Engineer: What is the target?

Analyst: It is GlpE, a thiosulfate sulfurtransferase from the Bacteroidota/Chlorobiota group. The site spans helices, loops and a little strand, mixing hydrophobic side chains with charged ones and exposed backbone.

Engineer: The target sequence is: MPKTFHELCDEVKVNVSECSVADVMDMIKNKEDFIMIDIREESEFKKGNIVNSVHLGKGILERDIHLLADSHDKKLVLYCGGGYRSILSADNLRKMGYTNVHSMIGGWKGWNASGGEINGEF

The starting design, a 67-residue minibinder, is: MLSAAEFRRELRELRATLSRLLREHHRQGGDDGNVPLQRAIIETNRLAHRTAREAVAAQEREEAARQ

A model of the two together, with the target as the first chain:
């Protein structure tokens, strides 16, 4: 049987470290050294994004991640709109040897629902 | 001497710049033929990583001073 998008994500996420919005807010409060990556499309990023995130879209993430992460053990937190696209992206980076990659549960929607700090449309 | 907060503000600006540079790299086809752009990306990223380490070090100094 063909897999749906959510079925694929459920299968893949067993290999993926996930973190909650609250976990990320704690990392920021504790001043931890990590890079938050917005993997959404440019049009989504322009309509609003998380403060201090770096935009690197899902379609080019694997090609260009070396331009951003300075080592394969750098702590990376990936987010998308709802926390599903980023599961697939985190798994791909894991296959590339990135050892400290986390997908944020709930993504942009969860961040907004929790009142997280954002940049507005530009 | 910059505070932890000042280093973190610089880091946010560097990461915003890096986002713009990475998008431009993509618009140009994602190859390394534009040497000035590649150099700008590499240098901005190096500075961002250094600034992140300096922010952590500054925070540790500030927390130690409170004890």
């Amino acid at each position: 049987m063909p897999k749906t998008f959510h079925e694929l994500c459920d299968e893949v996420k067993v290999n993926v470290s996930e973190c909650s919005v609250a976990d990320v807010m704690d990392m920021i409060k504790n001043k931890e050294d990590f890079i938050m990556i917005d993997i959404r499309e440019e049009s989504e990023f322009k309509k609003g994004n998380i403060v201090n995130s770096v935009h690197l879209g899902k379609g080019i993430l694997e090609r260009d991640i070396h331009l951003l992460a300075d080592s394969h053990d750098k702590k990376l937190v990936l987010y998308c709109g709802g926390g599903y696209r980023s599961i697939l992206s985190a798994d791909n980076l894991r296959k590339m040897g990135y050892t400290n990659v986390h997908s944020m549960i709930g993504g942009w929607k969860g961040w907004n629902a929790s009142g997280g700090e954002i940049n507005g449309e530009f | 001497m910059l505070s932890a907060a000042e280093f973190r503000r610089e880091l946010r600006e560097l990461r915003a710049t890096l986002s713009r540079l990475l998008r431009e790299h993509h618009r140009q086809g994602g190859d390394d033929g534009n040497v000035p752009l590649q150099r700008a990306i590499i240098e901005t990223n190096r500075l961002a990583h250094r600034t992140a380490r300096e922010a952590v070090a500054a925070q540790e100094r500030e927390e130690a001073a409170r004890q």

How do they meet?

Analyst: Binder helix 1 runs past target Asn52, His55 and Arg63, while helix 2 lies against target Leu67, Leu68 and Lys31. All structures and effects on binding described here are computed predictions, with no laboratory measurement behind them.

Engineer: What happens with phenylalanine in place of binder Arg15?

Analyst: The modelled interface deteriorates sharply. On helix 1, arginine hydrogen-bonds to the backbone of target Phe34 and rests against Val54. The mutant cannot be placed reliably, perhaps because this design depends on a bond that the ring cannot make.

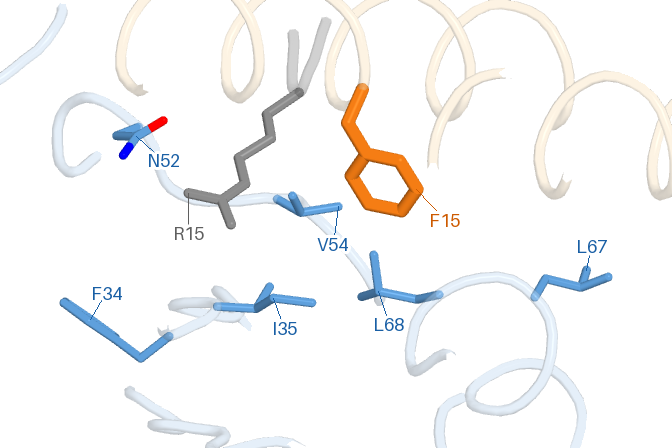
Phenylalanine (new, orange) in place of Arg15 (old, gray), overlaid on the earlier pose near target Phe34 and Val54 (blue). The close-ups each come from a single predicted structure, whose polar contacts are dashed; the text counts only contacts that most of the models share.

Engineer: And isoleucine in place of binder Leu22?

Analyst: It ranks far lower than the start. This helix 1 position trades contact with target Leu67 for Leu68, while binder Ser19 gains target Phe45. Branching nearer the backbone may fit poorly in this setting.

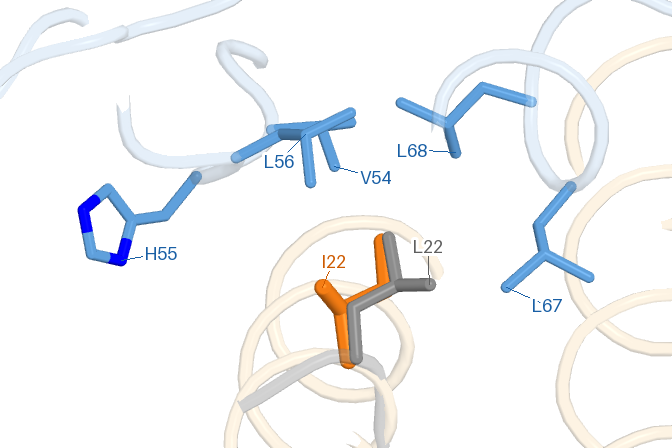
Isoleucine in place of Leu22, beside target Leu67 and Leu68.

Engineer: What about valine in place of binder Gln38?

Analyst: This mutant outperforms the start in silico and becomes the current lead. Either side chain, on helix 2, only grazes target Leu67. New hydrogen bonds appear elsewhere, from binder His25, Asp32 and His49 to target Asp64, His66 and Lys74 respectively, so the benefit may be indirect.

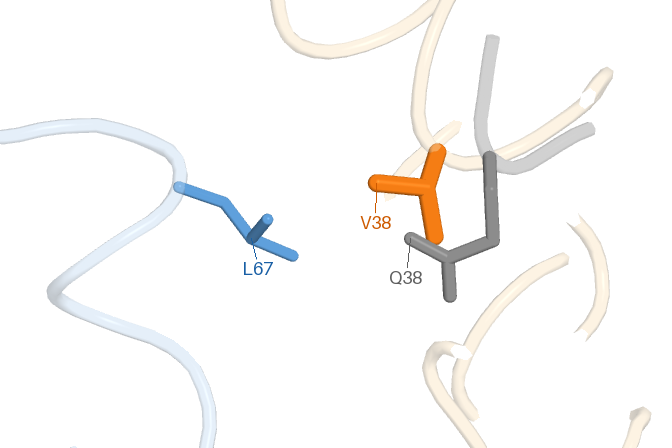
Valine in place of Gln38, near target Leu67.

Engineer: With Val38 kept, how does methionine in place of binder Gln59 fare?

Analyst: It ranks lower. Both residues lie against target Lys31 from helix 2, so the contacts leave the drop unexplained.

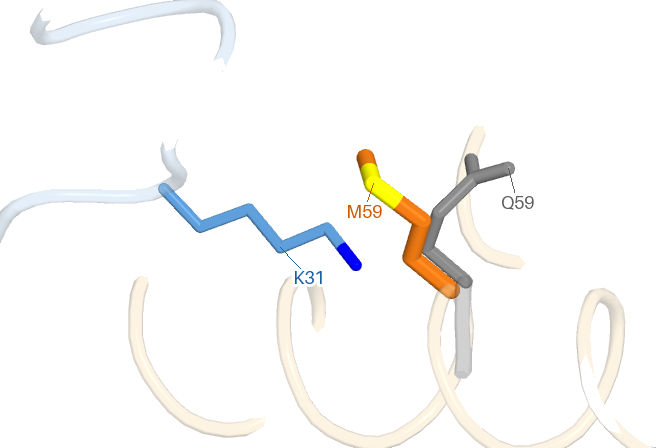
Methionine in place of Gln59, beside target Lys31.

Engineer: And glutamine in place of binder Ser19?

Analyst: The edit is predicted to be very damaging. This helix 1 position keeps its hydrogen bond to the backbone of target His55 but loses Phe45. Binder Arg12, Arg15 and Leu22 also lose their respective contacts with target Val51, Val54 and Leu67, suggesting that the longer side chain unsettles the helix here.

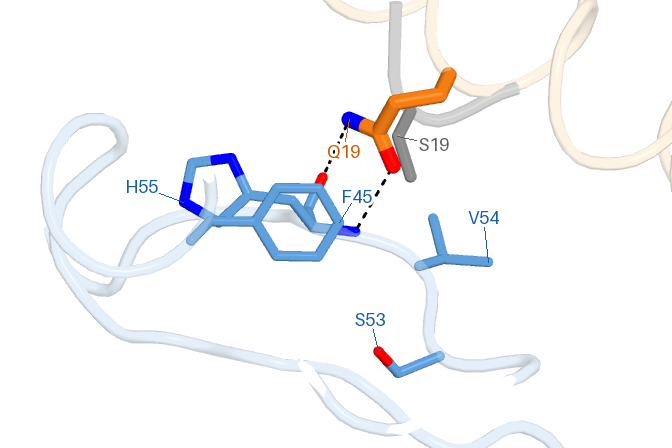
Glutamine in place of Ser19, with target Phe45 and His55.

Engineer: What does phenylalanine in place of binder Arg15 do alongside Val38?

Analyst: The modelled interface improves, and Phe15 joins the current lead. In the Val38 design, arginine touches target Asn52 and Val54 but lacks its bond to Phe34; phenylalanine retains the Asn52 contact. With no hydrogen bond to forfeit, the swap plausibly costs less than before.

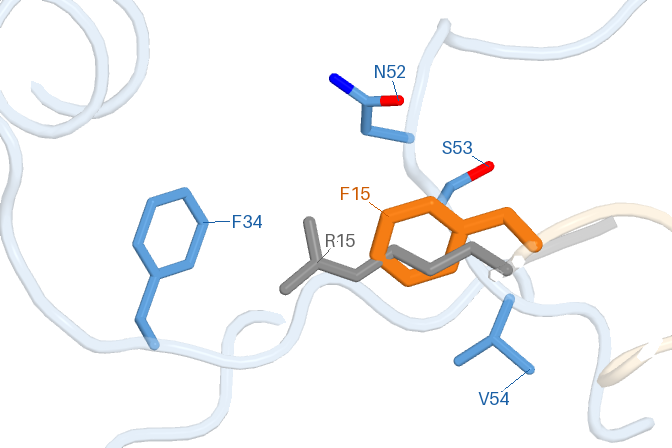
Phenylalanine in place of Arg15, near target Asn52 and Val54.

Engineer: And serine in place of that Phe15?

Analyst: It underperforms badly in silico, with no dependable binding arrangement. Serine is probably too small to cover target Asn52 as the ring does.

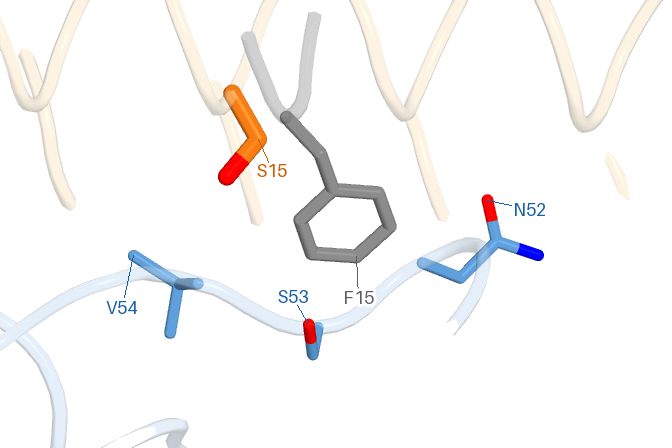
Serine in place of Phe15, superimposed on the earlier pose by target Asn52, Ser53 and Val54.

Engineer: How about valine in place of binder His26?

Analyst: That ranks far lower. Histidine, on helix 1, leans on target Ile60 and hydrogen-bonds to Arg63. The mutant's placement is uncertain, possibly because valine is shorter and has no polar group for that bond.

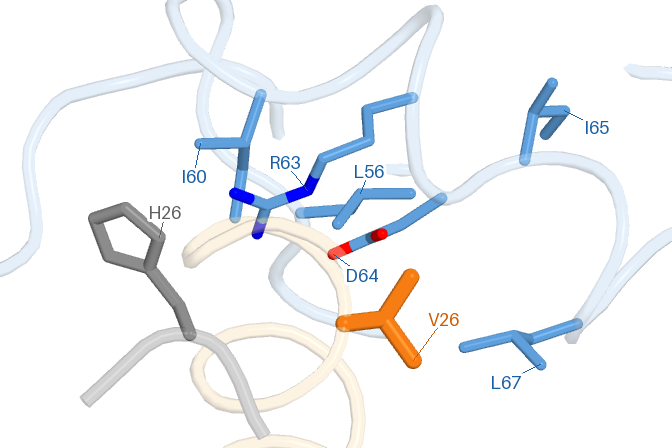
Valine in place of His26, overlaid on the earlier pose near target Ile60 and Arg63.

Engineer: And glutamine in place of the same His26?

Analyst: It too is predicted to be severely damaging, leaving no trustworthy pose. Glutamine can form hydrogen bonds, so polarity alone seems insufficient. The histidine ring may supply the shape needed to meet both target Ile60 and Arg63.

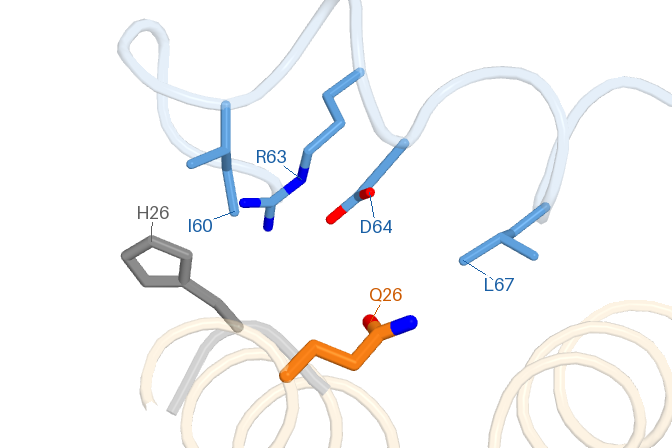
Glutamine in place of His26, set on the earlier pose beside target Ile60 and Arg63.

Engineer: What comes of glutamine in place of binder Gly29?

Analyst: The modelled interface deteriorates greatly, and the binder has no clear placement. This loop glycine only brushes target Arg63, which explains little. It may allow a backbone turn that residues with side chains adopt less easily.

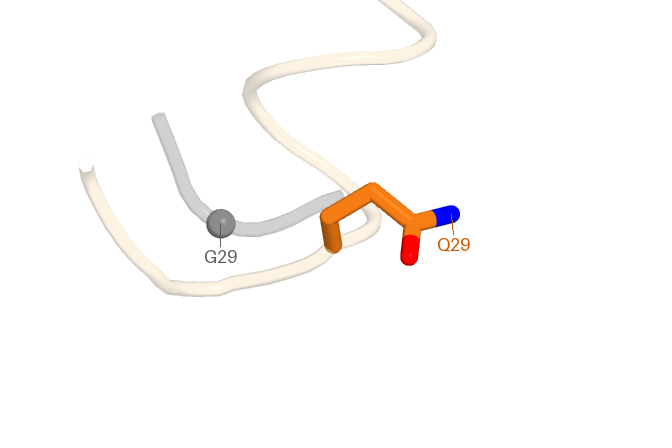
Glutamine in place of Gly29, overlaid on the earlier pose.

Engineer: With Phe15 present, what about glutamine in place of binder Ser19?

Analyst: Now it is predicted to be advantageous, and Gln19 enters the current lead. Like serine, it contacts target Phe45 and His55 and bonds to the His55 backbone. Binder Phe15 gains target Ser53 and Val54, and binder Val38 settles against target Leu67, although binder Leu11, Arg12 and Leu18 each lose a contact. Positions 15 and 19 are one helical turn apart, so their fits may be coupled.

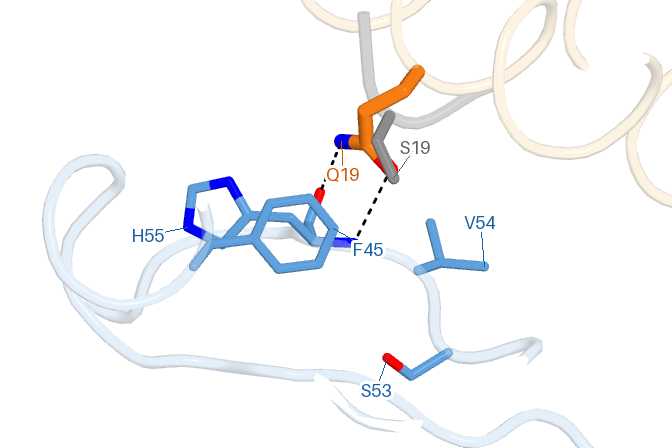
Glutamine in place of Ser19, among target Phe45, Ser53, Val54 and His55.

Engineer: How does isoleucine in place of binder Leu22 do in this design?

Analyst: It is predicted to be tolerated, ranking about level, and the current lead keeps leucine. Both only skim the target around Val54, His55 and Leu68. Leucine no longer presses on target Leu67, which may be why its shape matters less than at the start.

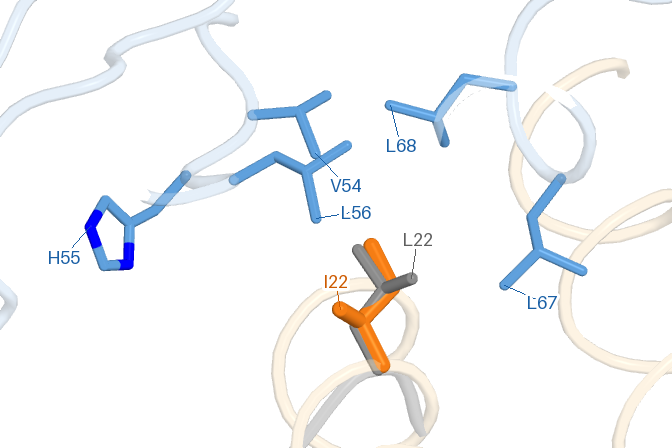
Isoleucine in place of Leu22, near target Val54, His55 and Leu68.

Engineer: And methionine in place of binder Phe15?

Analyst: This mutant ranks much lower. Methionine reaches target Asn52 and Val54 but loses Ser53. Binder Leu18 regains target Leu68, yet binder Arg46 loses its salt bridge to target Asp70, and binder Arg53 its packing against target Asp33. A rigid ring may seat the binder better than a flexible chain.

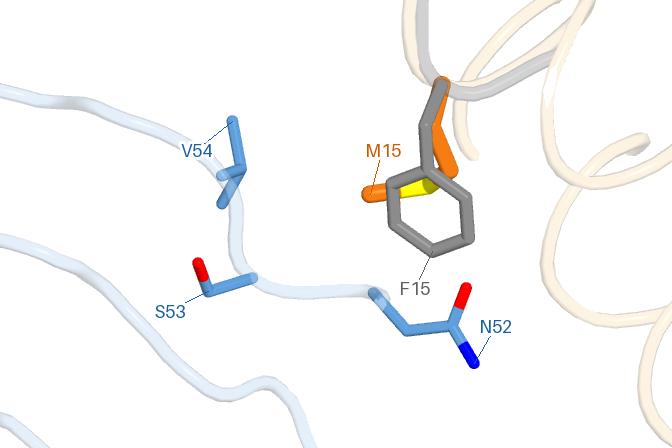
Methionine in place of Phe15, beside target Asn52, Ser53 and Val54.

Engineer: What about serine in place of binder Asn45?

Analyst: The prediction is heavy damage, with no reliable docking. From helix 2, asparagine nestles against target Leu68 and hydrogen-bonds to its backbone. Serine is also polar but probably too short to reach.

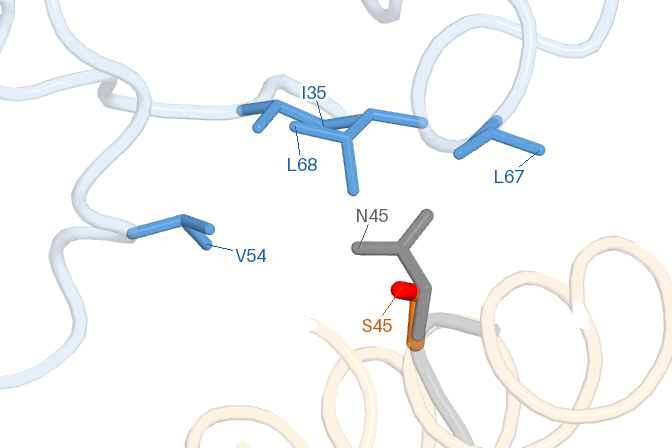
Serine in place of Asn45, superimposed on the earlier pose near target Leu67 and Leu68.

Engineer: And phenylalanine in place of that Asn45?

Analyst: It underperforms in silico by a wide margin. The ring touches target Ile35, Val54 and Leu68, but the backbone bond disappears. So do the contacts of binder Phe15 with target Ser53 and binder His25 with target Leu67, along with the salt bridge to target Asp70. Added hydrophobic contact apparently cannot replace a well-placed amide.

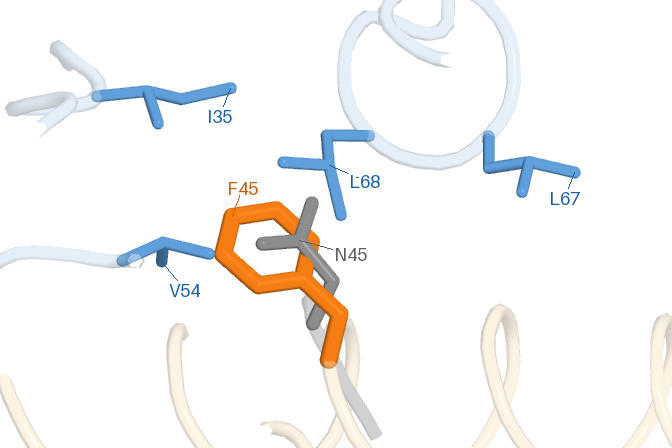
Phenylalanine in place of Asn45, among target Ile35, Val54 and Leu68.

Engineer: How does lysine in place of binder Arg53 compare?

Analyst: It ranks far below the current lead, and its pose is uncertain. Arginine, on helix 2, lies against target Lys31 and Asp33 and forms a salt bridge with the latter. Lysine keeps the charge, so arginine's reach or its flat, forked tip may be what counts.

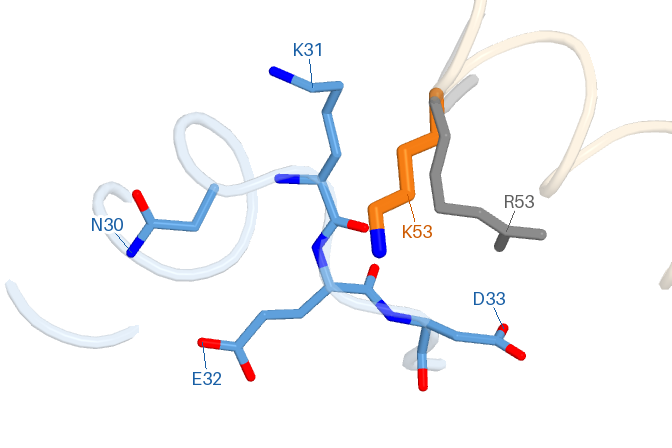
Lysine in place of Arg53, set on the earlier pose by target Lys31 and Asp33.

Engineer: And phenylalanine in place of binder Ala52?

Analyst: The ranking is essentially unchanged, so alanine stays. On helix 2, alanine scarcely reaches target Asn52, whereas the ring contacts both it and Ile28. Binder Val56 also gains target Ile28. There seems to be room for bulk, but no predicted reward.

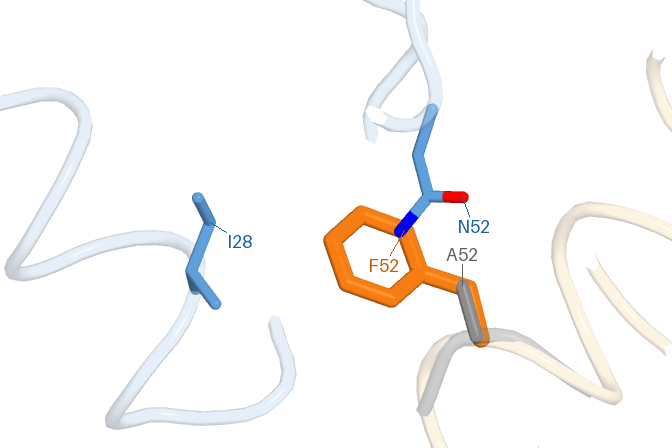
Phenylalanine in place of Ala52, beside target Ile28 and Asn52.

Engineer: What about aspartate in place of binder His49?

Analyst: The modelled interface deteriorates steeply, and no convincing complex emerges. Histidine, on helix 2, rests on target Ile35. Aspartate would bring a negative charge to that hydrophobic side chain and near target Glu32 and Asp33, a likely mismatch.

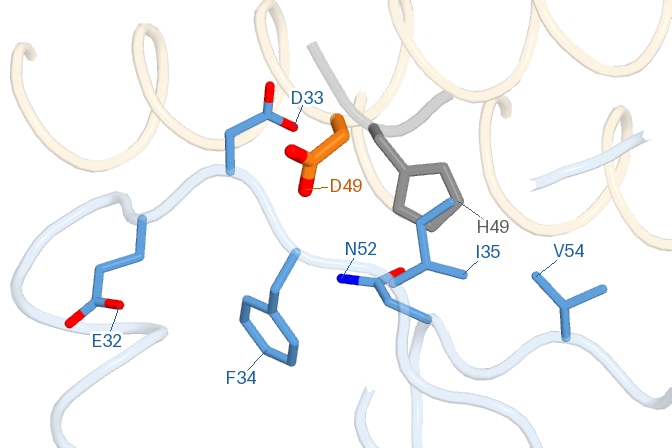
Aspartate in place of His49, overlaid on the earlier pose near target Glu32, Asp33 and Ile35.

Engineer: Which design ranks highest overall?

Analyst: The one carrying Val38, Phe15 and Gln19, which far outperforms the start in silico and has a confidently predicted interface. Its sequence is: MLSAAEFRRELRELFATLQRLLREHHRQGGDDGNVPLVRAIIETNRLAHRTAREAVAAQEREEAARQ

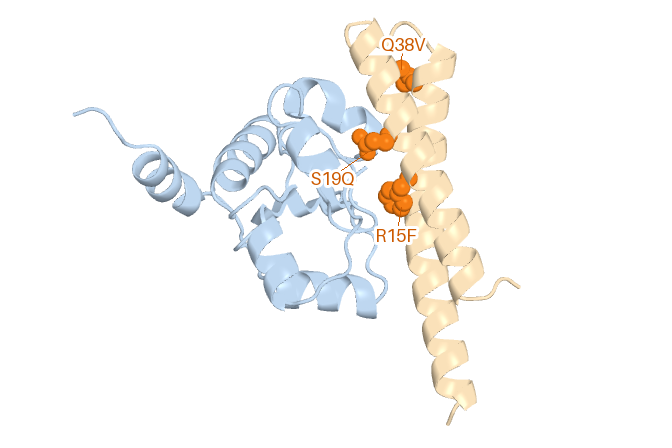
The final complex, with the target pale blue, the binder pale orange and side chains that differ from the start as orange spheres.

Engineer: So what does this target want from a binder?

Analyst: On helix 1, the predictions favor an aromatic ring at 15 over target Asn52 through Val54, glutamine at 19 against target Phe45 and His55, and histidine at 26 meeting target Ile60 and Arg63. Context matters: Phe15 helps only once Val38 is present, and Gln19 only after Phe15.

On helix 2, they favor hydrophobic Val38, Ile41 and Ile42 around target Leu67, asparagine at 45 for the target Leu68 backbone, and histidine at 49 on target Ile35. Binder Arg46, Arg53 and Glu60 pair with the opposite charges of target Asp70, Asp33 and Lys31.

They disfavor serine or methionine at 15, glutamine for the loop glycine at 29, aspartate at 49 and methionine at 59. At 26, 45 and 53, even replacements that keep polarity or charge rank far lower, so shape and reach appear to matter as well.